Side-chain replacements in a minibinder against a dehydratase

The binder covers a patch of strands, with neighboring loops and part of a helix, on a dehydratase from Alphaproteobacteria. The strands offer mostly nonpolar side chains and threonines, while the helical edge carries charged groups.

Target sequence: MSDLLHYEDFPEGLVIPLGTHHLPKEEVIAYAEEWDPQPFHVDEDEAERSVLGGLAASGWQSCAILIRLSVEGYANRSAAMASNAMEECRWLRPVFAGETLTGRATVLSRRISAKRPEMGILKMKFELLNTQGELKCDVIGVQFMKVRHP

Starting binder, 93 residues: MPKKKSKEEVAKIAEEAAEEYLGGAPEMSEEERFKAVDKMGKKMAEKVPDYSDLENKFLLMDLKRWAKKNPDATAEDIAKIYMFLYSAIRDTR

This is the structural model for those sequences.
């Protein structure tokens, strides 16, 4: 009988570490060949000659990594509901093949839905970083979360 | 007004705690490693009271998940991952 986290367990200002993800070259190329096959995402020689200076992951792969980290880091341990909103996405620095990344999520604000008192609404910032603490991308989105004691 | 320890000080404490409880890590079973990580976590919370119980719980969940995926990890490796996870939170403050 596992006890899921609920809205009440996510106070404003909470910073959640989301774990780590090592990103091998093969993963970068496989993703890009299927979904974003720009030369600098699939071909090391082209990538090295590009303005990026090395094989970089698609920005969309960075978002996918961040979602996976969020699922593993908190969402699968919580009464998370579906969300259909992303307010912002910024790709601030390239993510290179071979990097190890970590994620963190910050609860920016929260409220209980007036129409549905069993539904909590969390505005959250999700951030992907390298081992040097450099911010690679961030996403501001809405997480619906069941209230434990409505 | 107590001053928070520097990251370097925290790293040293994490290395010591990891060596204390996880010095035999590669030879430990997964269950033994998880119990040792919990003991390390308790020591870290006592010596470095920077984070709430909930924040520490998330950190230790992440560390255990990493350790499961890296069964050959040494105490030194585990301390490095601890500091990577710890620093991600610390850097927001």
């Amino acid at each position: 009988m596992s006890d899921l986290l609920h809205y009440e367990d996510f106070p404003e200002g909470l910073v959640i570490p989301l774990g780590t993800h090592h990103l091998p070259k093969e993963e970068v190329i496989a993703y890009a060949e299927e979904w974003d096959p720009q030369p600098f995402h699939v071909d090391e020689d082209e990538a090295e000659r590009s303005v990026l200076g090395g094989l970089a992951a698609s920005g969309w792969q960075s978002c996918a990594i961040l979602i996976r980290l969020s699922v593993e880091g908190y969402a699968n341990r919580s009464a998370a509901m579906a969300s259909n909103a992303m307010e912002e996405c910024r790709w601030l620095r390239p993510v290179f093949a071979g990097e190890t990344l970590t994620g963190r999520a910050t609860v920016l604000s929260r409220r209980i839905s007036a129409k549905r008192p069993e539904m909590g609404i969390l505005k959250m910032k999700f951030e992907l970083l390298n081992t040097q603490g450099e911010l690679k991308c961030d996403v501001i989105g809405v997480q619906f979360m069941k209230v434990r004691h409505p | 007004m107590p001053k928070k320890k520097s990251k370097e000080e925290v790293a040293k404490i994490a290395e010591e705690a990891a060596e204390e409880y996880l010095g035999g890590a590669p030879e430990m079973s997964e269950e033994e490693r998880f119990k040792a990580v919990d003991k390390m976590g308790k020591k870290m919370a006592e010596k470095v009271p920077d984070y709430s119980d909930l924040e520490n719980k998330f950190l230790l969940m992440d560390l255990k998940r990493w350790a499961k995926k890296n069964p050959d990890a040494t105490a030194e490796d585990i301390a490095k991952i601890y500091m990577f996870l710890y620093s991600a939170i610390r850097d927001t403050r």

All structures and effects on binding described here come from computational prediction rather than measurement.

The binder meets the target with its third and fourth helices. Each candidate is made from the best design so far, called the parent, and compared with it.

The Trp66Phe variant, set against the starting design, is predicted to be a stronger binder. Either ring on the third helix only grazes target Thr20, but binder Ile81 now rests against that threonine. The smaller ring may let its neighbors settle closer. This candidate becomes the parent.

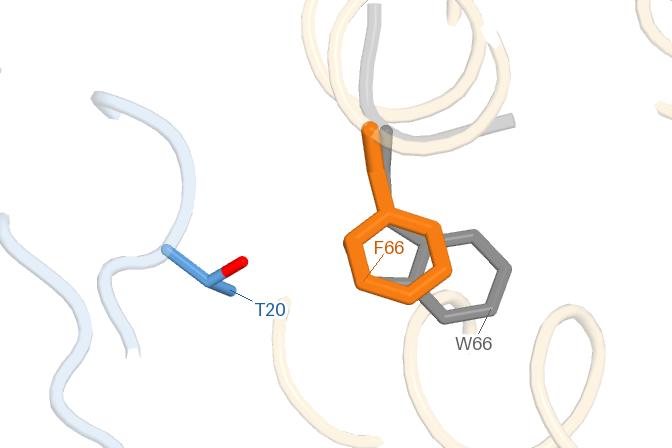
Trp66Phe beside target Thr20, with the old side chain in gray, the new one in orange and the target in blue. Only one of the repeated predictions is pictured each time, with dashes for its possible hydrogen bonds; the description keeps to bonds found in a majority of the models.

Following Ile81Gln, the binder is expected to bind far less tightly. Ile81, on the fourth helix, lies against target Thr20, whereas the glutamine variant cannot be placed reliably on the target. A polar amide is probably a poor substitute for this nonpolar contact, and Ile81 stays.

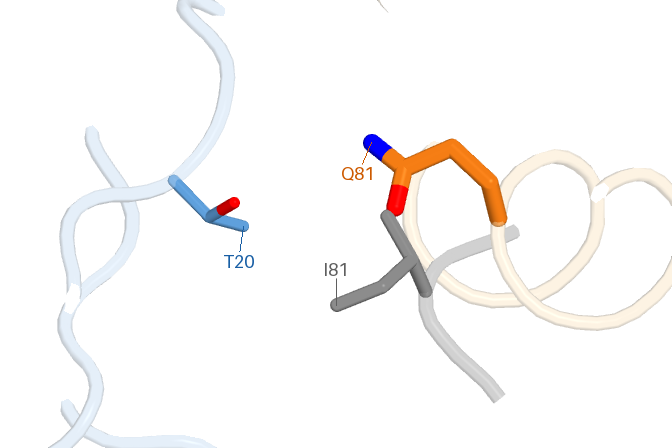
Ile81Gln beside target Thr20.

The complex with the Phe84Glu variant is modelled as far weaker than the parent's. Phe84 reaches from the fourth helix across target Thr20, Thr100, Leu101, Thr102, Asn130 and Thr131. Glutamate yields no dependable arrangement, plausibly because it removes a broad ring and brings a charge that is costly to bury. The parent is kept.

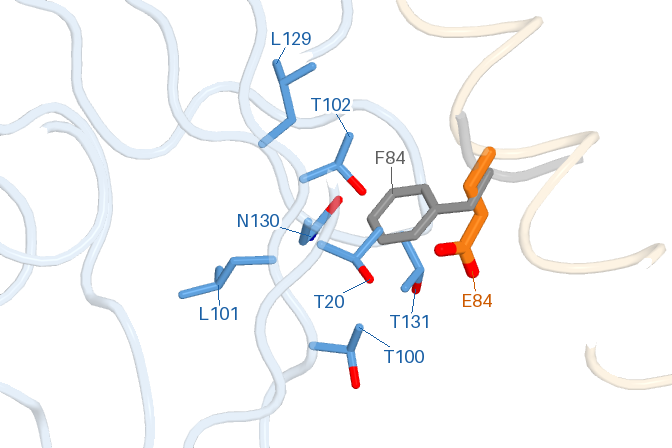
Phe84Glu among target residues including Thr20, Thr100, Thr102 and Thr131.

The Thr92Glu variant is a weaker predicted binder than the parent. Like threonine, glutamate at this fourth-helix position touches target Val15 and Arg104. It adds a salt bridge to Arg104 but also approaches target Glu127, and repulsion may outweigh the new attraction. The replacement is dropped.

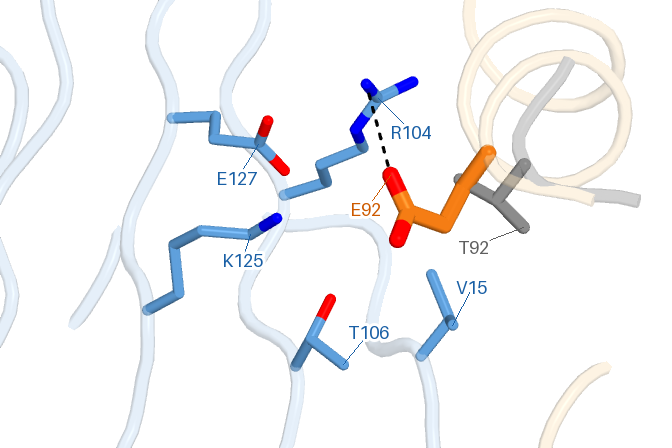
Thr92Glu with target Val15, Arg104 and Glu127.

With Leu54His, the binder is predicted to hold the target less tightly. Histidine keeps this third-helix position's contact with target Leu14 and adds a hydrogen bond to the backbone of target Asp9. That bond, which competes with water, may not repay the loss of a good fit between leucines. Leu54 stays.

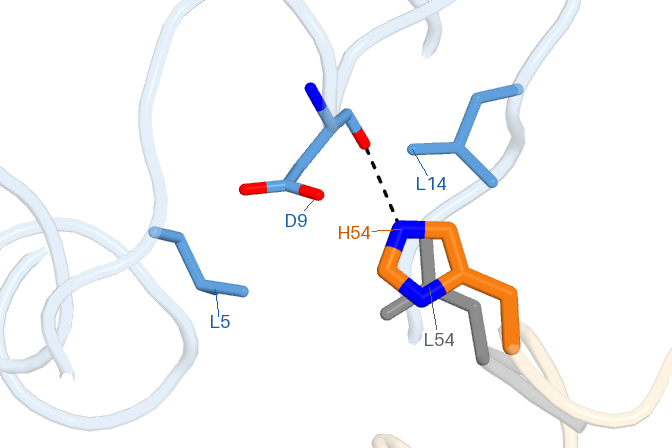
Leu54His with target Leu5, Asp9 and Leu14.

The complex with the Asp62Tyr variant is computed to be much weaker than the parent's. Asp62, on the third helix, meets target Leu18 and Gly19 and hydrogen bonds to the Gly19 backbone. Tyrosine leaves the binder without a trustworthy placement, perhaps because its ring is too bulky so near the strand. The parent stands.

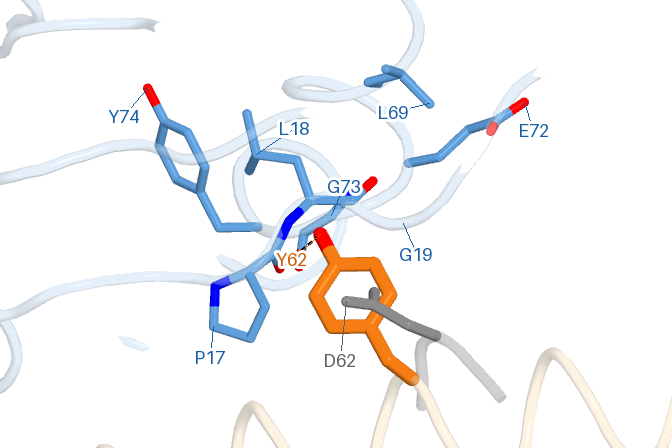
Asp62Tyr with target residues including Pro17, Leu18, Gly19 and Glu72.

The Ala14Val/Tyr51Leu variant, compared with the parent, is predicted to be a far weaker binder. Neither Ala14 in the binder's first helix nor Tyr51 in a loop touches the target steadily, so contacts do not explain why the modelled complex becomes uncertain. Either replacement might disturb the binder's own fold, and neither is kept.

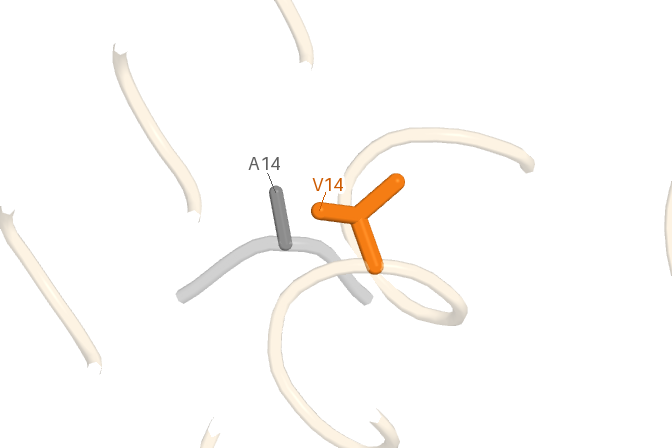
Ala14Val, with no target residue near enough to draw.

Following Thr92Leu, the binder is expected to bind about as tightly as the parent. Leucine preserves the contacts with target Val15 and Arg104. Elsewhere, binder Ile89 reaches Arg104 while binder Ile81 leaves target Thr20, changes that may offset each other. The parent retains threonine.

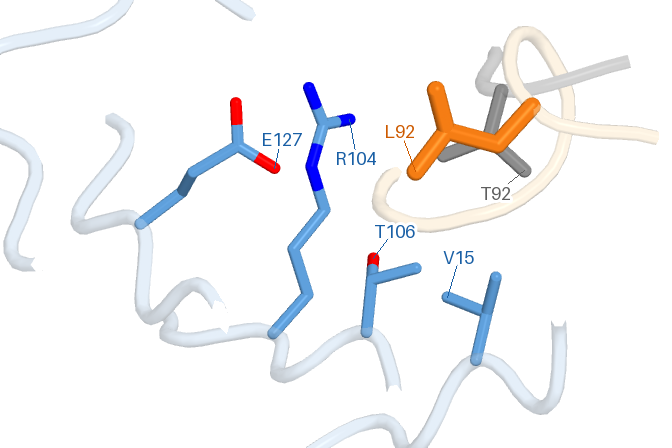
Thr92Leu with target Val15, Arg104, Thr106 and Glu127.

The complex with the Met61Tyr/Thr92Trp variant is predicted to be far weaker than the parent's. In the parent, third-helix Met61 lies against target Arg77, and Thr92 against target Val15 and Arg104. With both large rings, no convincing binding arrangement emerges. Crowding is plausible, but cannot be assigned to either site alone. Both replacements are discarded.

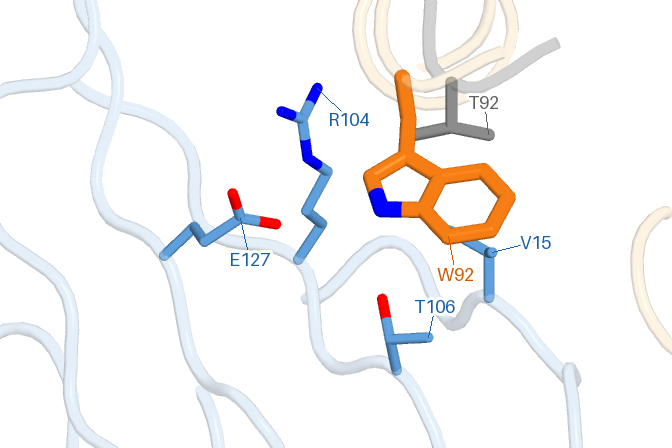
Thr92Trp with target Val15, Arg104, Thr106 and Glu127.

The Asp62Ala/Phe84Tyr variant, set against the parent, is a stronger predicted binder. Ala62 gives up the hydrogen bond to target Gly19 and only brushes Pro17, Leu18 and Gly19 on that strand. Tyr84 has a narrower footprint than phenylalanine, on target Thr20 and Thr131, while binder Leu85 gains contact with target Pro17. Removing a partly buried charge may help, although the two effects cannot be separated. Both replacements pass into the new parent.

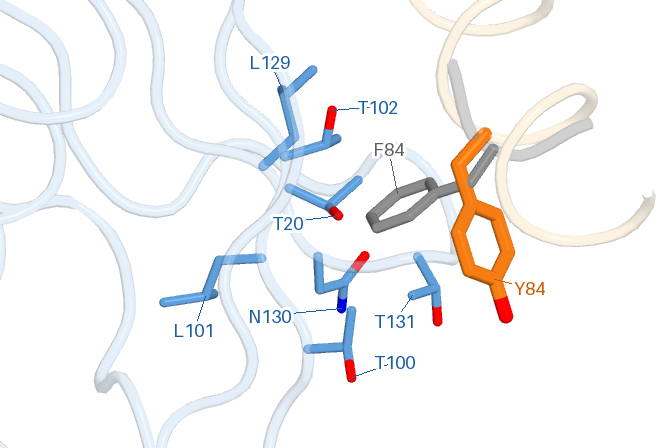
Phe84Tyr among target residues including Thr20, Thr100, Thr102 and Thr131.

After Glu55Ala, the binder is expected to bind less tightly. Glu55, on the third helix, skims target Leu14 and Val15, and alanine skims Val15 and Pro17. Binder Tyr84 even gains contact with target Thr100, so the contacts leave the decline unexplained. Glu55 stays.

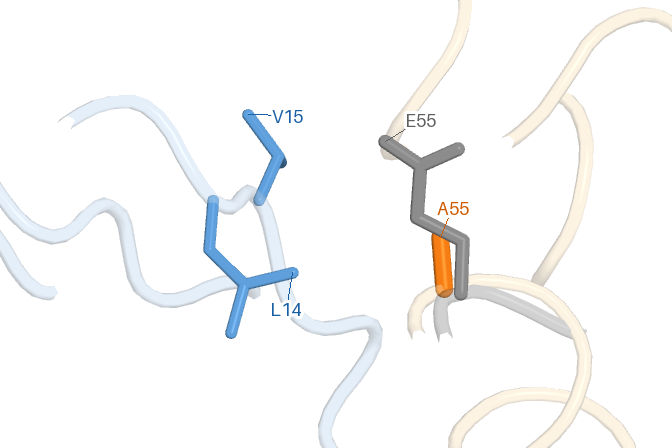
Glu55Ala beside target Leu14 and Val15.

The complex with the Arg65Asn variant is modelled as tighter than the parent's. Arg65, on the third helix, hydrogen bonds to the backbones of target Leu18 and Glu72 and lies against Glu72 in a salt bridge, but sits near the positive target Arg77. Asparagine keeps only the bond to the Glu72 backbone. Binder Tyr84 also gains target Thr100, while binder Phe58 loses target Pro17. A short, neutral donor may suit this spot by bonding without repulsion. This candidate becomes the parent.

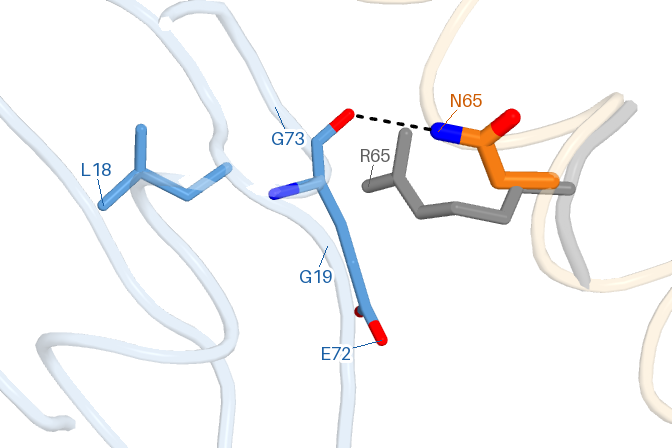
Arg65Asn with target Leu18, Gly19, Glu72 and Gly73.

The Asn65Asp variant is predicted to be a weaker binder than its parent. Aspartate forms a salt bridge with target Arg77 but loses the hydrogen bond to the target's Glu72 backbone, and binder Tyr84 slips off target Thr100. The two side chains are similar in size, which suggests that the amide's ability to donate a hydrogen bond matters more than the charge pair. Asn65 is retained.

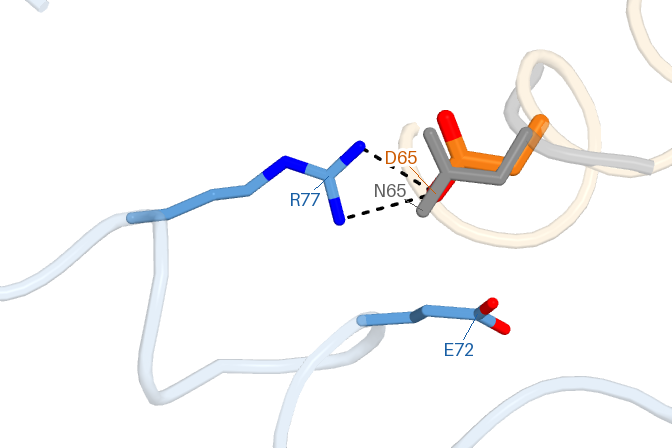
Asn65Asp with target Glu72 and Arg77.

Following Glu55Phe/Leu85Val, the binder is expected to bind far less tightly. In the parent, Glu55 lightly meets target Leu14 and Val15, while fourth-helix Leu85 covers target Pro17 and Gly19. The candidate has no reliable position on the target. Valine may be too short or less suited to a helix, or phenylalanine too bulky. Neither is carried forward.

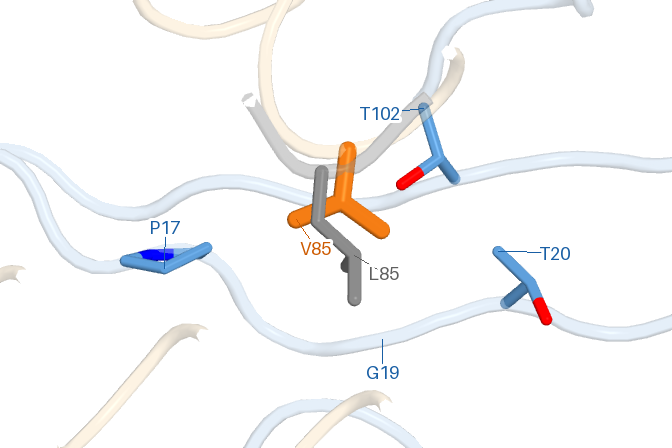
Leu85Val with target Pro17, Gly19, Thr20 and Thr102.

The complex with the Met61Gln variant is computed to be about as tight as the parent's. Glutamine lies against target Arg77 as methionine does, and binder Asn65 gains a hydrogen bond to that arginine. A flexible chain of similar length seems sufficient here, and the parent keeps Met61.

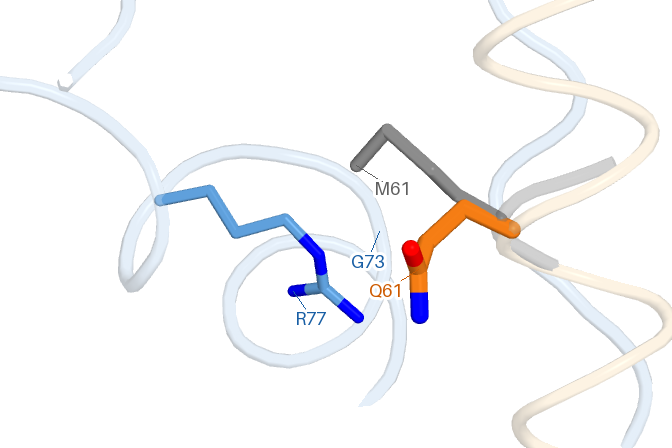
Met61Gln with target Gly73 and Arg77.

The best design overall carries Asp62Ala/Arg65Asn/Trp66Phe/Phe84Tyr and is predicted to bind far more strongly than the start, with a confidently modelled interface.

Final sequence: MPKKKSKEEVAKIAEEAAEEYLGGAPEMSEEERFKAVDKMGKKMAEKVPDYSDLENKFLLMALKNFAKKNPDATAEDIAKIYMYLYSAIRDTR

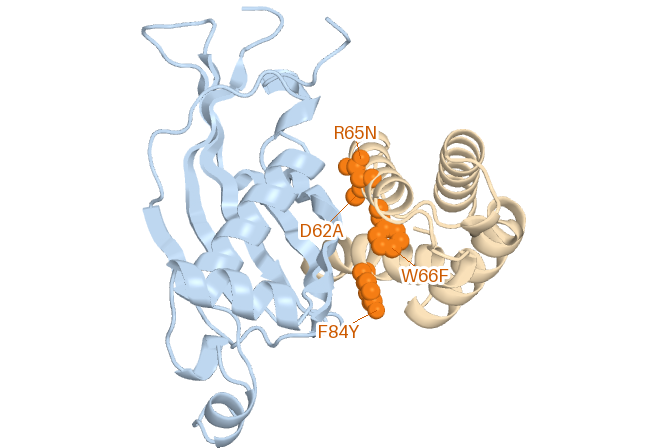
The whole final complex, with the target in pale blue, the binder in pale orange and the side chains that differ from the start as orange spheres.

The predictions favor a largely nonpolar face against this target. On the binder's third helix, Leu54 meets target Pro11 and Leu14, Phe58 meets Leu5, Phe10, Ile16 and Tyr74, and Leu59 meets Pro17. On the fourth, Ile81, Leu85 and Ile89 cover the target strand from Val15 to Thr20, and an aromatic ring at 84 lies on the target's threonines. Polar links complete the interface: binder Asn65 bonds to the backbone of target Glu72, binder Lys69 pairs with its charge, and the backbone of binder Ala88 bonds to target Arg104.

They also favor phenylalanine over tryptophan at binder position 66, glutamate over alanine at 55, and alanine at 62 when paired with tyrosine at 84. Position 61 accepts methionine or glutamine, and 92 threonine or leucine. They disfavor histidine at 54, glutamine at 81, a bulky ring at 62, large rings at 61 and 92 together, and negative charge at 65, 84 or 92, even where it adds a salt bridge.